User: The target is a DUF3471 domain-containing protein from Telluribacter, possibly a single domain of it: MKKLTLLLLLIWSAAQSQSVTTNNNSAPHKVEDYAGTYQFKDNEYLTNFVVKVTDGALYGEADGNGANKLLPQDQPDVFKSTSQYGSIITFRRDPTSKKVTGLVLRIMDTDMVAERKE

The starting nanobody is: QVQLQESGGGLVQAGDSLRLSCAASGRTVSSYTMGWFRQAPGKEREFVAGIDRFFGTPHYADFVKGRFTISRDNVKNTVYLQMNSLKPEDTAVYYCAAYTGALLISNAEKYDYWGQGTQVTVSS

Here is the predicted structure of the unmutated complex.
């Protein structure tokens, strides 16, 4: 507990240097935030999920099996694929940097976790 | 390598039923995503129904509209297509196909293994 407090104080000092920058004009989640390659861990069925932006729309492709459009859902960072599976993709963000770090792919009642590859 | 042999085609009247069989040898059908495709004269091969390897669940083209049912029998190493309420527009050569990917793909070019096809003719 107290070790996390000391780490937060160090981060707080660096963040305080940057806190004069307002976030009132923070863009909502840009589709470019999600683009990248995500690798599944401990999953015998799928290896990767590639997310690309084409003409301002988001597309996802599992294991090179054909790209499908990802449709925004009501909840931020959540998308529904146009694939025949109707997969739900929930992107994960680092709580401090807000960068997308991974995703959870849900097909039916199965969740598969992938981490962003650089 | 898997080898696929279709059977059960024939000439029927509109409204009739047929059951197609796809017998596999060399490998088990549960090791593949399995699909049925059809090709009418002068048309491209089109997806009809499939069972994915990952979930083992059936998937259907929109034109099927609940008329066809795909199933798999791992003991007999066979995939079936039960076709009910047949229409003249269902007239085609029906092909069984397989590929090793986990999820269903409706693009025929992704399938590595094919049977010879069985003719289904539906008279009006």
């Amino acid at each position: 507990m107290k070790k996390l407090t000391l780490l937060l104080l160090l981060i707080w000092s660096a963040a305080q240097s940057q806190s004069v920058t307002t976030n009132n004009n923070s863009a909502p989640h840009k589709v470019e935030d999600y683009a990248g390659t995500y690798q599944f861990k401990d999953n015998e069925y799928l290896t990767n999920f590639v997310v690309k932006v084409t003409d301002g729309a988001l597309y996802g492709e599992a294991d090179g099996n054909g790209a499908n459009k990802l449709l925004p859902q009501d909840q931020p960072d959540v998308f529904k694929s146009t694939s025949q599976y109707g997969s739900i993709i929930t992107f994960r963000r680092d709580p401090t940097s807000k960068k997308v770090t991974g995703l959870v792919l849900r097909i039916m009642d199965t969740d598969m976790v992938a981490e962003r590859k650089e | 390598q898997v080898q696929l042999q279709e059977s059960g085609g024939g000439l029927v009247q509109a409204g009739d039923s047929l059951r197609l069989s796809c017998a596999a040898s060399g490998r088990t059908v549960s090791s593949y995503t399995m699909g049925w495709f059809r090709q009418a004269p002068g048309k491209e091969r089109e997806f009809v129904a499939g069972i994915d390897r990952f979930f083992g669940t059936p998937h259907y083209a929109d034109f099927v509209k609940g008329r066809f049912t795909i199933s798999r029998d791992n003991v007999k190493n066979t995939v079936y297509l039960q076709m009910n309420s047949l229409k003249p527009e269902d007239t085609a050569v029906y092909y069984c196909a397989a590929y090793t990917g986990a999820l269903l793909i409706s693009n025929a070019e992704k399938y590595d293994y094919w049977g010879q096809g069985t003719q289904v003719t539906v008279s009006s």

How does it sit on the target?

Model: Every structure and outcome here is computed, with no binding measured. Numbering runs sequentially along each chain, without an antibody scheme.

The binder's CDR2 and CDR3 loops surround target Tyr85. Binder Phe54, Phe55, Ala102 and Leu103 cover a largely hydrophobic patch including target Tyr45, Leu46, Ile107 and Met108. CDR3 also reaches the target's polar loop around Asn65.

User: What do L103V and I105R do together?

Model: Binder Leu103 rests against target Leu46, Tyr85 and Ile107, and binder Ile105 against target Asn65. The pair ranks worse than the start, which remains the parent sequence, the best design so far. No reliable pose emerges to show which mutation is responsible.

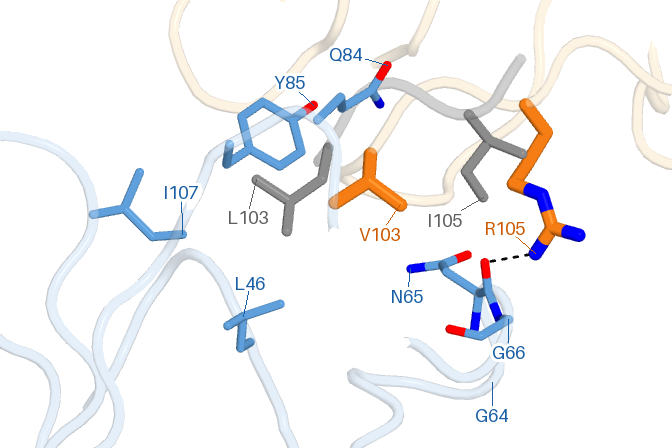
L103V and I105R near target Leu46, Asn65 and Tyr85, with old side chains gray, new ones orange and target residues blue. In every panel, a dashed line is a polar contact in that particular model; only those that persist from model to model count as bonds in the text.

User: And I105Q alone?

Model: Replacing the isoleucine beside target Asn65 is predicted to be damaging. Glutamine could in principle hydrogen-bond to asparagine, but the binder's placement is too uncertain to explain the result.

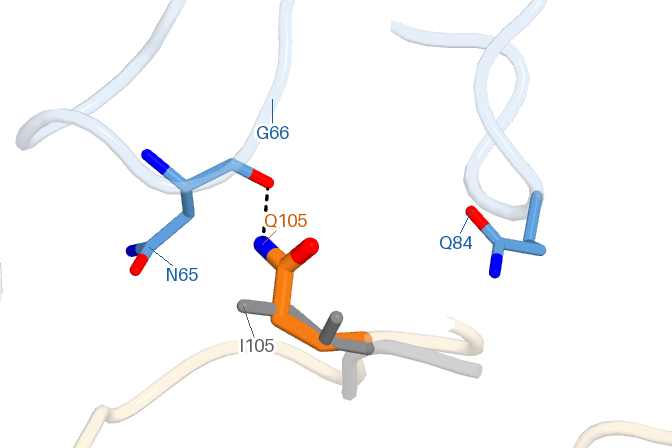
I105Q beside target Asn65, Gly66 and Gln84.

User: What about A102L with L103V?

Model: Binder Ala102 touches target Tyr45, next to binder Leu103 on the hydrophobic patch. Predicted binding is weaker, with no dependable pose. Both replacements are nonpolar, so shape probably matters here as well as hydrophobicity.

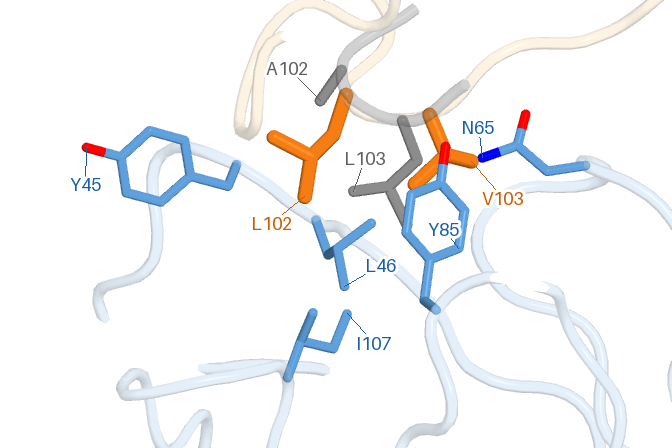
A102L and L103V near target Tyr45, Leu46 and Tyr85.

User: How does K110N fare?

Model: Binder Lys110 hydrogen-bonds to the backbone of target Gly64. The mutation ranks worse and leaves the pose uncertain. Asparagine may be too short to reach that loop.

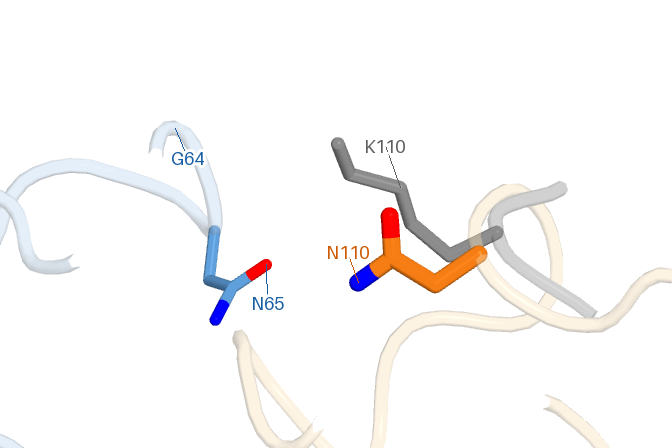
K110N, overlaid on the parent's pose, near target Gly64 and Asn65.

User: What happens with F55M and L104Y?

Model: Binder Phe55 contacts target Tyr85, Ile107, Met108 and Thr110. Binder Leu104 makes backbone hydrogen bonds with target Gln84 and Tyr85 and leans on the latter. This step is predicted to be deleterious. The complex is not placed reliably, and the two effects cannot be separated.

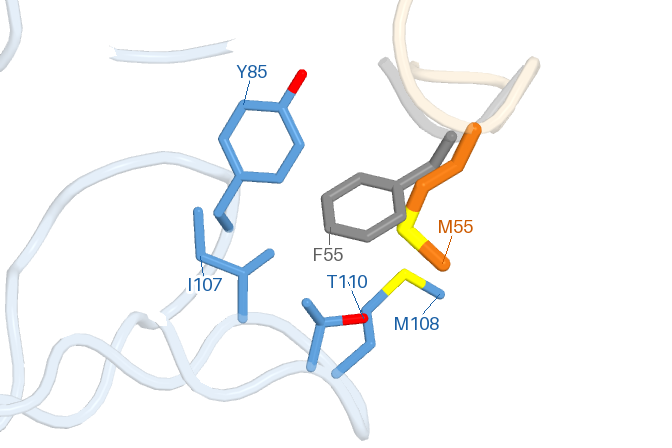
F55M, overlaid on the parent's pose, near target Tyr85, Ile107 and Met108.

User: And H59V with L103E?

Model: Binder His59 and Leu103 both touch target Tyr85. The variant ranks worse, without a convincing pose. Burying glutamate's charge in the hydrophobic patch is plausibly costly, though losing histidine may contribute.

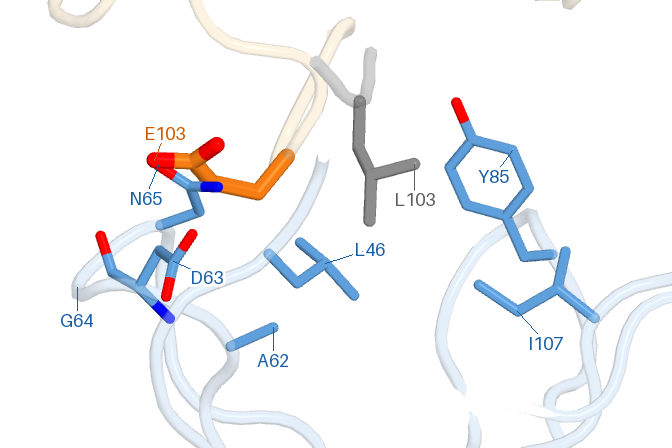
L103E, overlaid on the parent's pose, near target Leu46, Tyr85 and Ile107.

User: What does I105P do?

Model: It replaces the isoleucine lying against target Asn65. Predicted binding is far stronger, and this becomes the parent sequence.

Proline keeps that contact, while binder Tyr99 and Ser106 gain hydrogen bonds to target Asn65, including a backbone-to-backbone bond from the serine. Binder Leu103 loses target Ile107, and binder Lys110 loses its bond to target Gly64. Proline's ring restricts the backbone, which may hold CDR3 in a shape that lets its neighbours pair with the target loop.

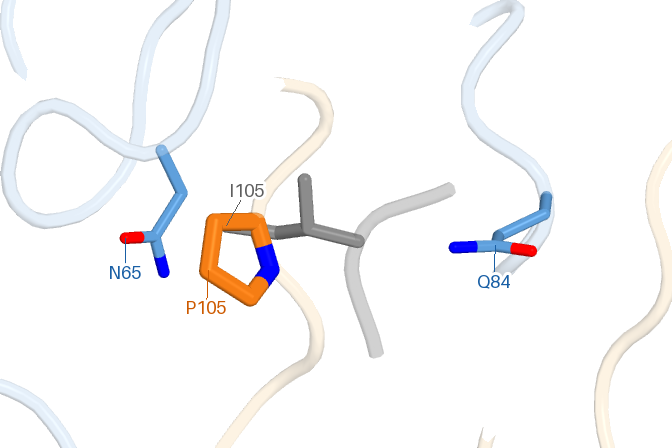
I105P beside target Asn65 and Gln84.

User: How about F55Y with Y99Q?

Model: Binder Phe55 now touches target Tyr85, Ile107 and Met108, while binder Tyr99 bonds to target Asn65. The pair ranks far worse.

Binder Tyr55 keeps target Met108 and hydrogen-bonds to target Thr110, but binder Gln99 has no steady contact, and binder Pro105 and Ser106 lose their hold on target Asn65. Releasing that loop probably outweighs the contacts gained elsewhere.

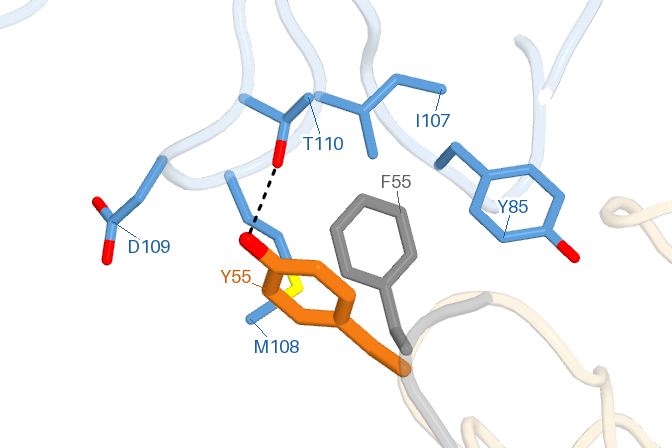
F55Y near target Tyr85, Met108 and Thr110.

User: What about D52W?

Model: Binder Asp52 sits against target Tyr85 and hydrogen-bonds to it. The mutation is predicted to be severely damaging, and no trustworthy pose remains. Tryptophan is much bulkier and cannot accept a hydrogen bond as aspartate does, and either difference could explain this.

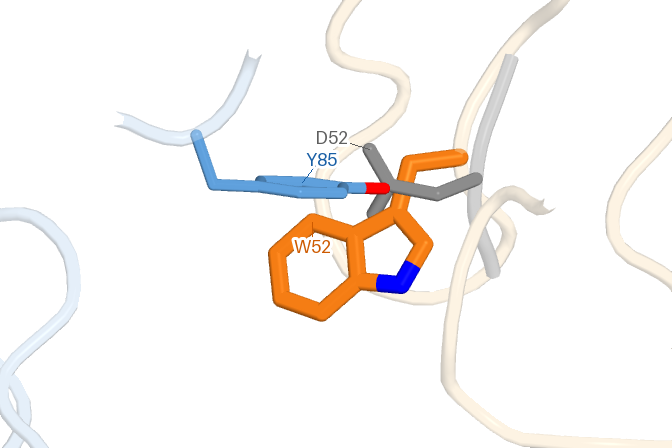
D52W, overlaid on the parent's pose, beside target Tyr85.

User: And P105N?

Model: Binder Pro105 rests on target Asn65. Predicted binding is far weaker with asparagine. It keeps the contact and adds a hydrogen bond to that residue's backbone, and binder His59 gains one to target Gln84, yet binder Ser106 loses its bonds to target Asn65. This supports the idea that proline's value lies in shaping the loop.

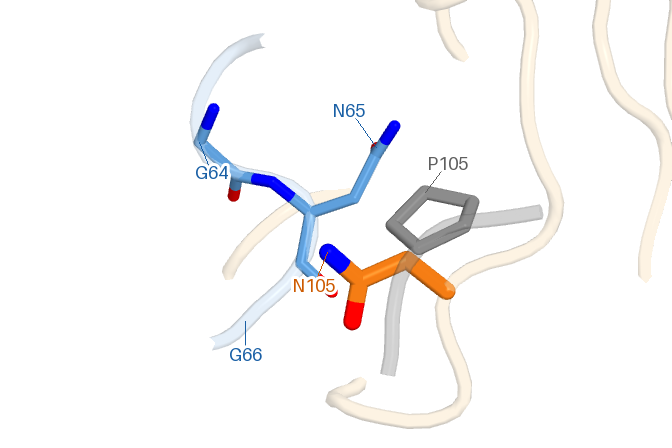
P105N beside target Gly64, Asn65 and Gly66.

User: What is the effect of L103D?

Model: Binder Leu103 lies against target Leu46 and Tyr85. Aspartate ranks far worse and gives no reliable pose. A short, charged side chain probably gives up hydrophobic packing while paying to shed its water.

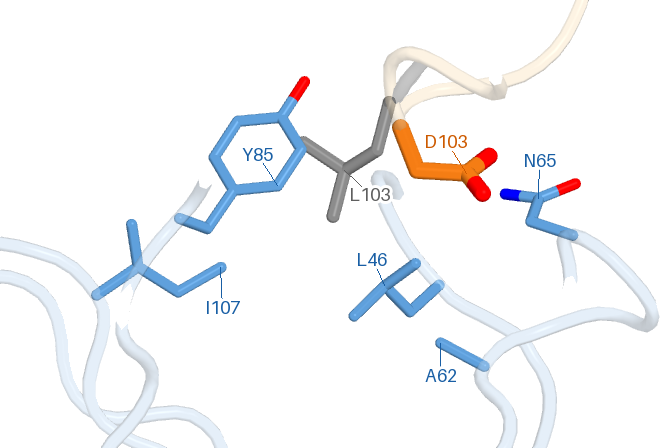
L103D, overlaid on the parent's pose, near target Leu46, Tyr85 and Ile107.

User: How do S31T and L104F fare?

Model: Binder Ser31, in CDR1, has no steady target contact, while binder Leu104 makes a backbone hydrogen bond to target Tyr85. The step is predicted to be strongly deleterious. With the pose uncertain, contacts offer no explanation.

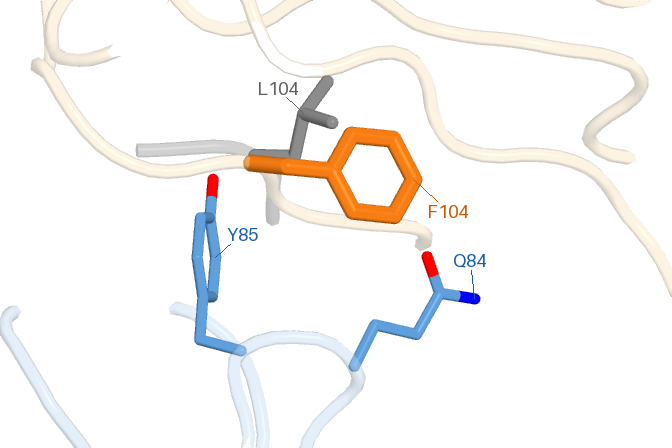
L104F beside target Gln84 and Tyr85.

User: What about R53S with F55L?

Model: Binder Arg53 grazes target Glu44, and binder Phe55 contacts target Tyr85, Ile107 and Met108. The pair is predicted to be advantageous, and both mutations enter the parent sequence.

Binder Ser53 has no steady contact and Leu55 only brushes target Met108. However, binder Phe54 trades target Met112 for Ile107, which binder Leu103 also regains. The smaller leucine may let its neighbours settle closer, though neither mutation is tested alone.

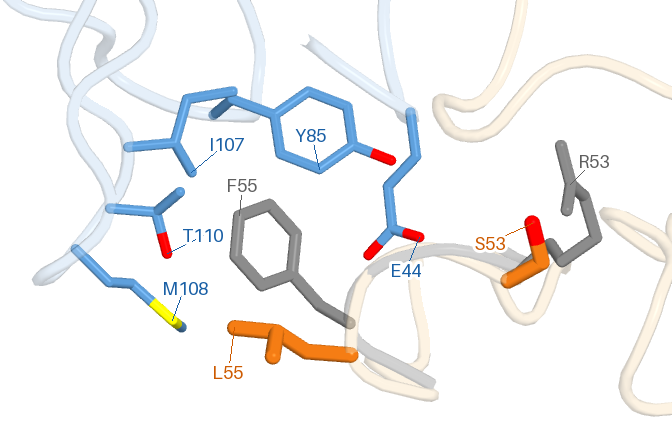
R53S and F55L near target Glu44, Ile107 and Met108.

User: And F54M?

Model: Binder Phe54 covers target Tyr45, Ile107 and Thr110. The mutation is predicted to be about neutral and is not carried forward. Methionine touches target Tyr45, Thr110 and Met112, while binder Leu55 gains target Tyr85. A flexible hydrophobic chain can apparently stand in for the ring.

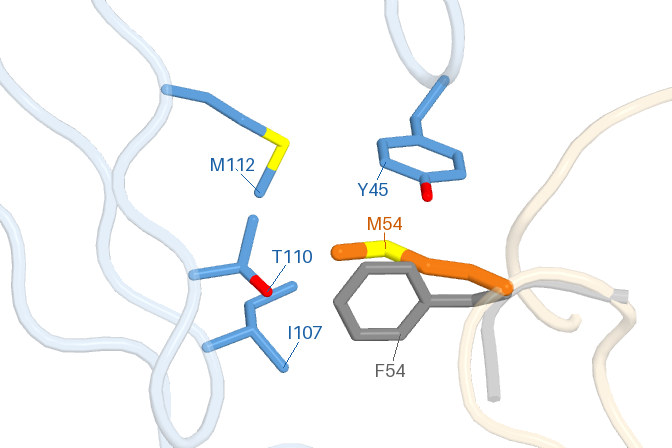
F54M among target Tyr45, Ile107, Thr110 and Met112.

User: What if F54M comes with L104F?

Model: This changes both the ring on target Tyr45 and the leucine whose backbone bonds to target Tyr85. The combination ranks worse. Methionine makes the same contacts as before, and binder Phe104 keeps the backbone bond while adding packing against target Tyr85. Since F54M alone is tolerated, L104F is the likely cause, although the contacts do not show why.

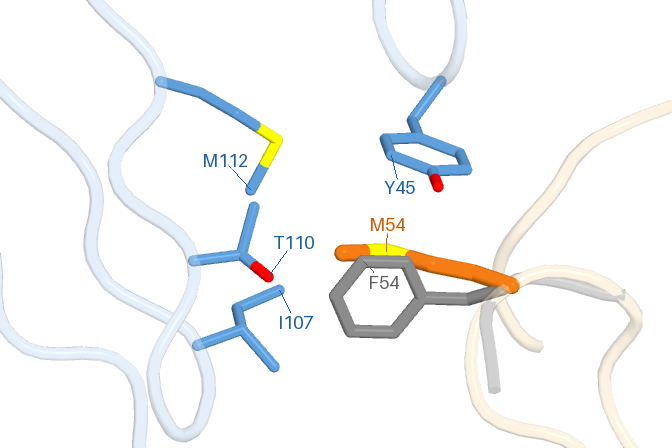
F54M near target Tyr45, Ile107, Thr110 and Met112.

User: And L104F with P105T?

Model: Binder Leu104 bonds to target Tyr85, and binder Pro105 touches target Asn65. Predicted binding is far weaker, with no credible pose. Losing proline's constraint may compound an unfavorable phenylalanine, but their shares are unknown.

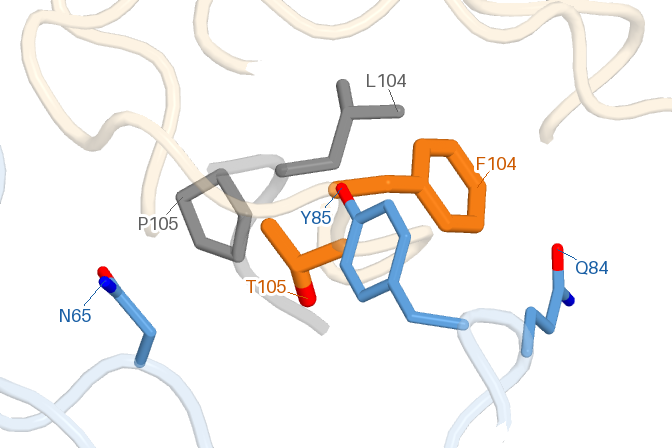
L104F and P105T near target Asn65, Gln84 and Tyr85.

User: What do S53R and S106D do?

Model: Binder Ser53 has no steady contact, while Ser106 hydrogen-bonds to the backbone of target Asn65 through both its backbone and side chain. The step is predicted to be beneficial and gives a new parent sequence.

The restored arginine lightly touches target Glu44 and Tyr45. Binder Asp106 keeps only the backbone-to-backbone bond but packs against target Asn65 and Gly66, while binder Lys110 loses contact with target Gly64. A closer fit to the loop or attraction between arginine and glutamate could be responsible.

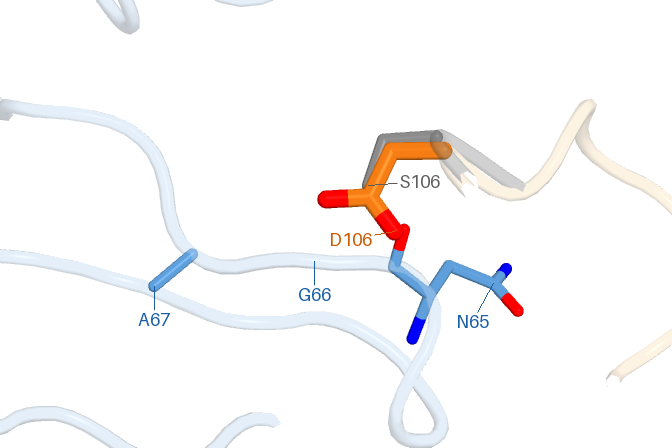
S106D beside target Asn65, Gly66 and Ala67.

User: Which design comes out best overall?

Model: The one carrying F55L, I105P and S106D, which ranks far better than the start and has a confidently predicted interface: QVQLQESGGGLVQAGDSLRLSCAASGRTVSSYTMGWFRQAPGKEREFVAGIDRFLGTPHYADFVKGRFTISRDNVKNTVYLQMNSLKPEDTAVYYCAAYTGALLPDNAEKYDYWGQGTQVTVSS

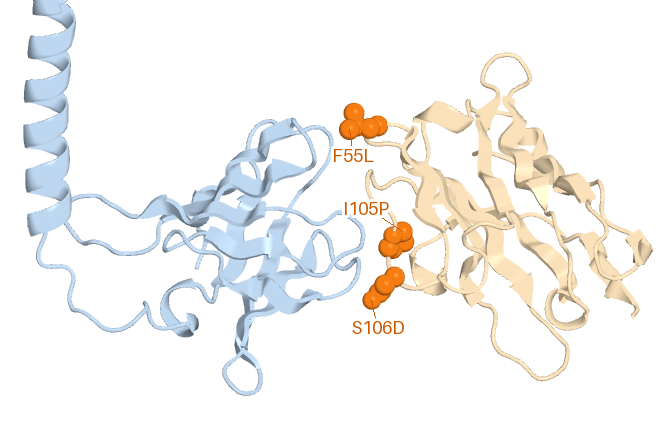
The final complex, with the target pale blue, the binder pale orange and side chains that differ from the start as orange spheres.

User: So what does this target want from a binder?

Model: The predictions favor holding the target's Asn65 loop with proline at binder position 105, flanked by hydrogen bonds from Tyr99 and the backbone of Asp106. Around target Tyr85, they favor a small hydrogen-bond acceptor at binder position 52, with His59 and Leu104 retained. The hydrophobic patch suits leucine at binder position 103, phenylalanine or methionine at 54, and apparently leucine at 55.

They argue against acidic residues at binder position 103, bulky aromatics at 52 or 104, and replacing Pro105. Extra hydrogen bonds do not seem to pay when the backbone pairing with target Asn65 is lost.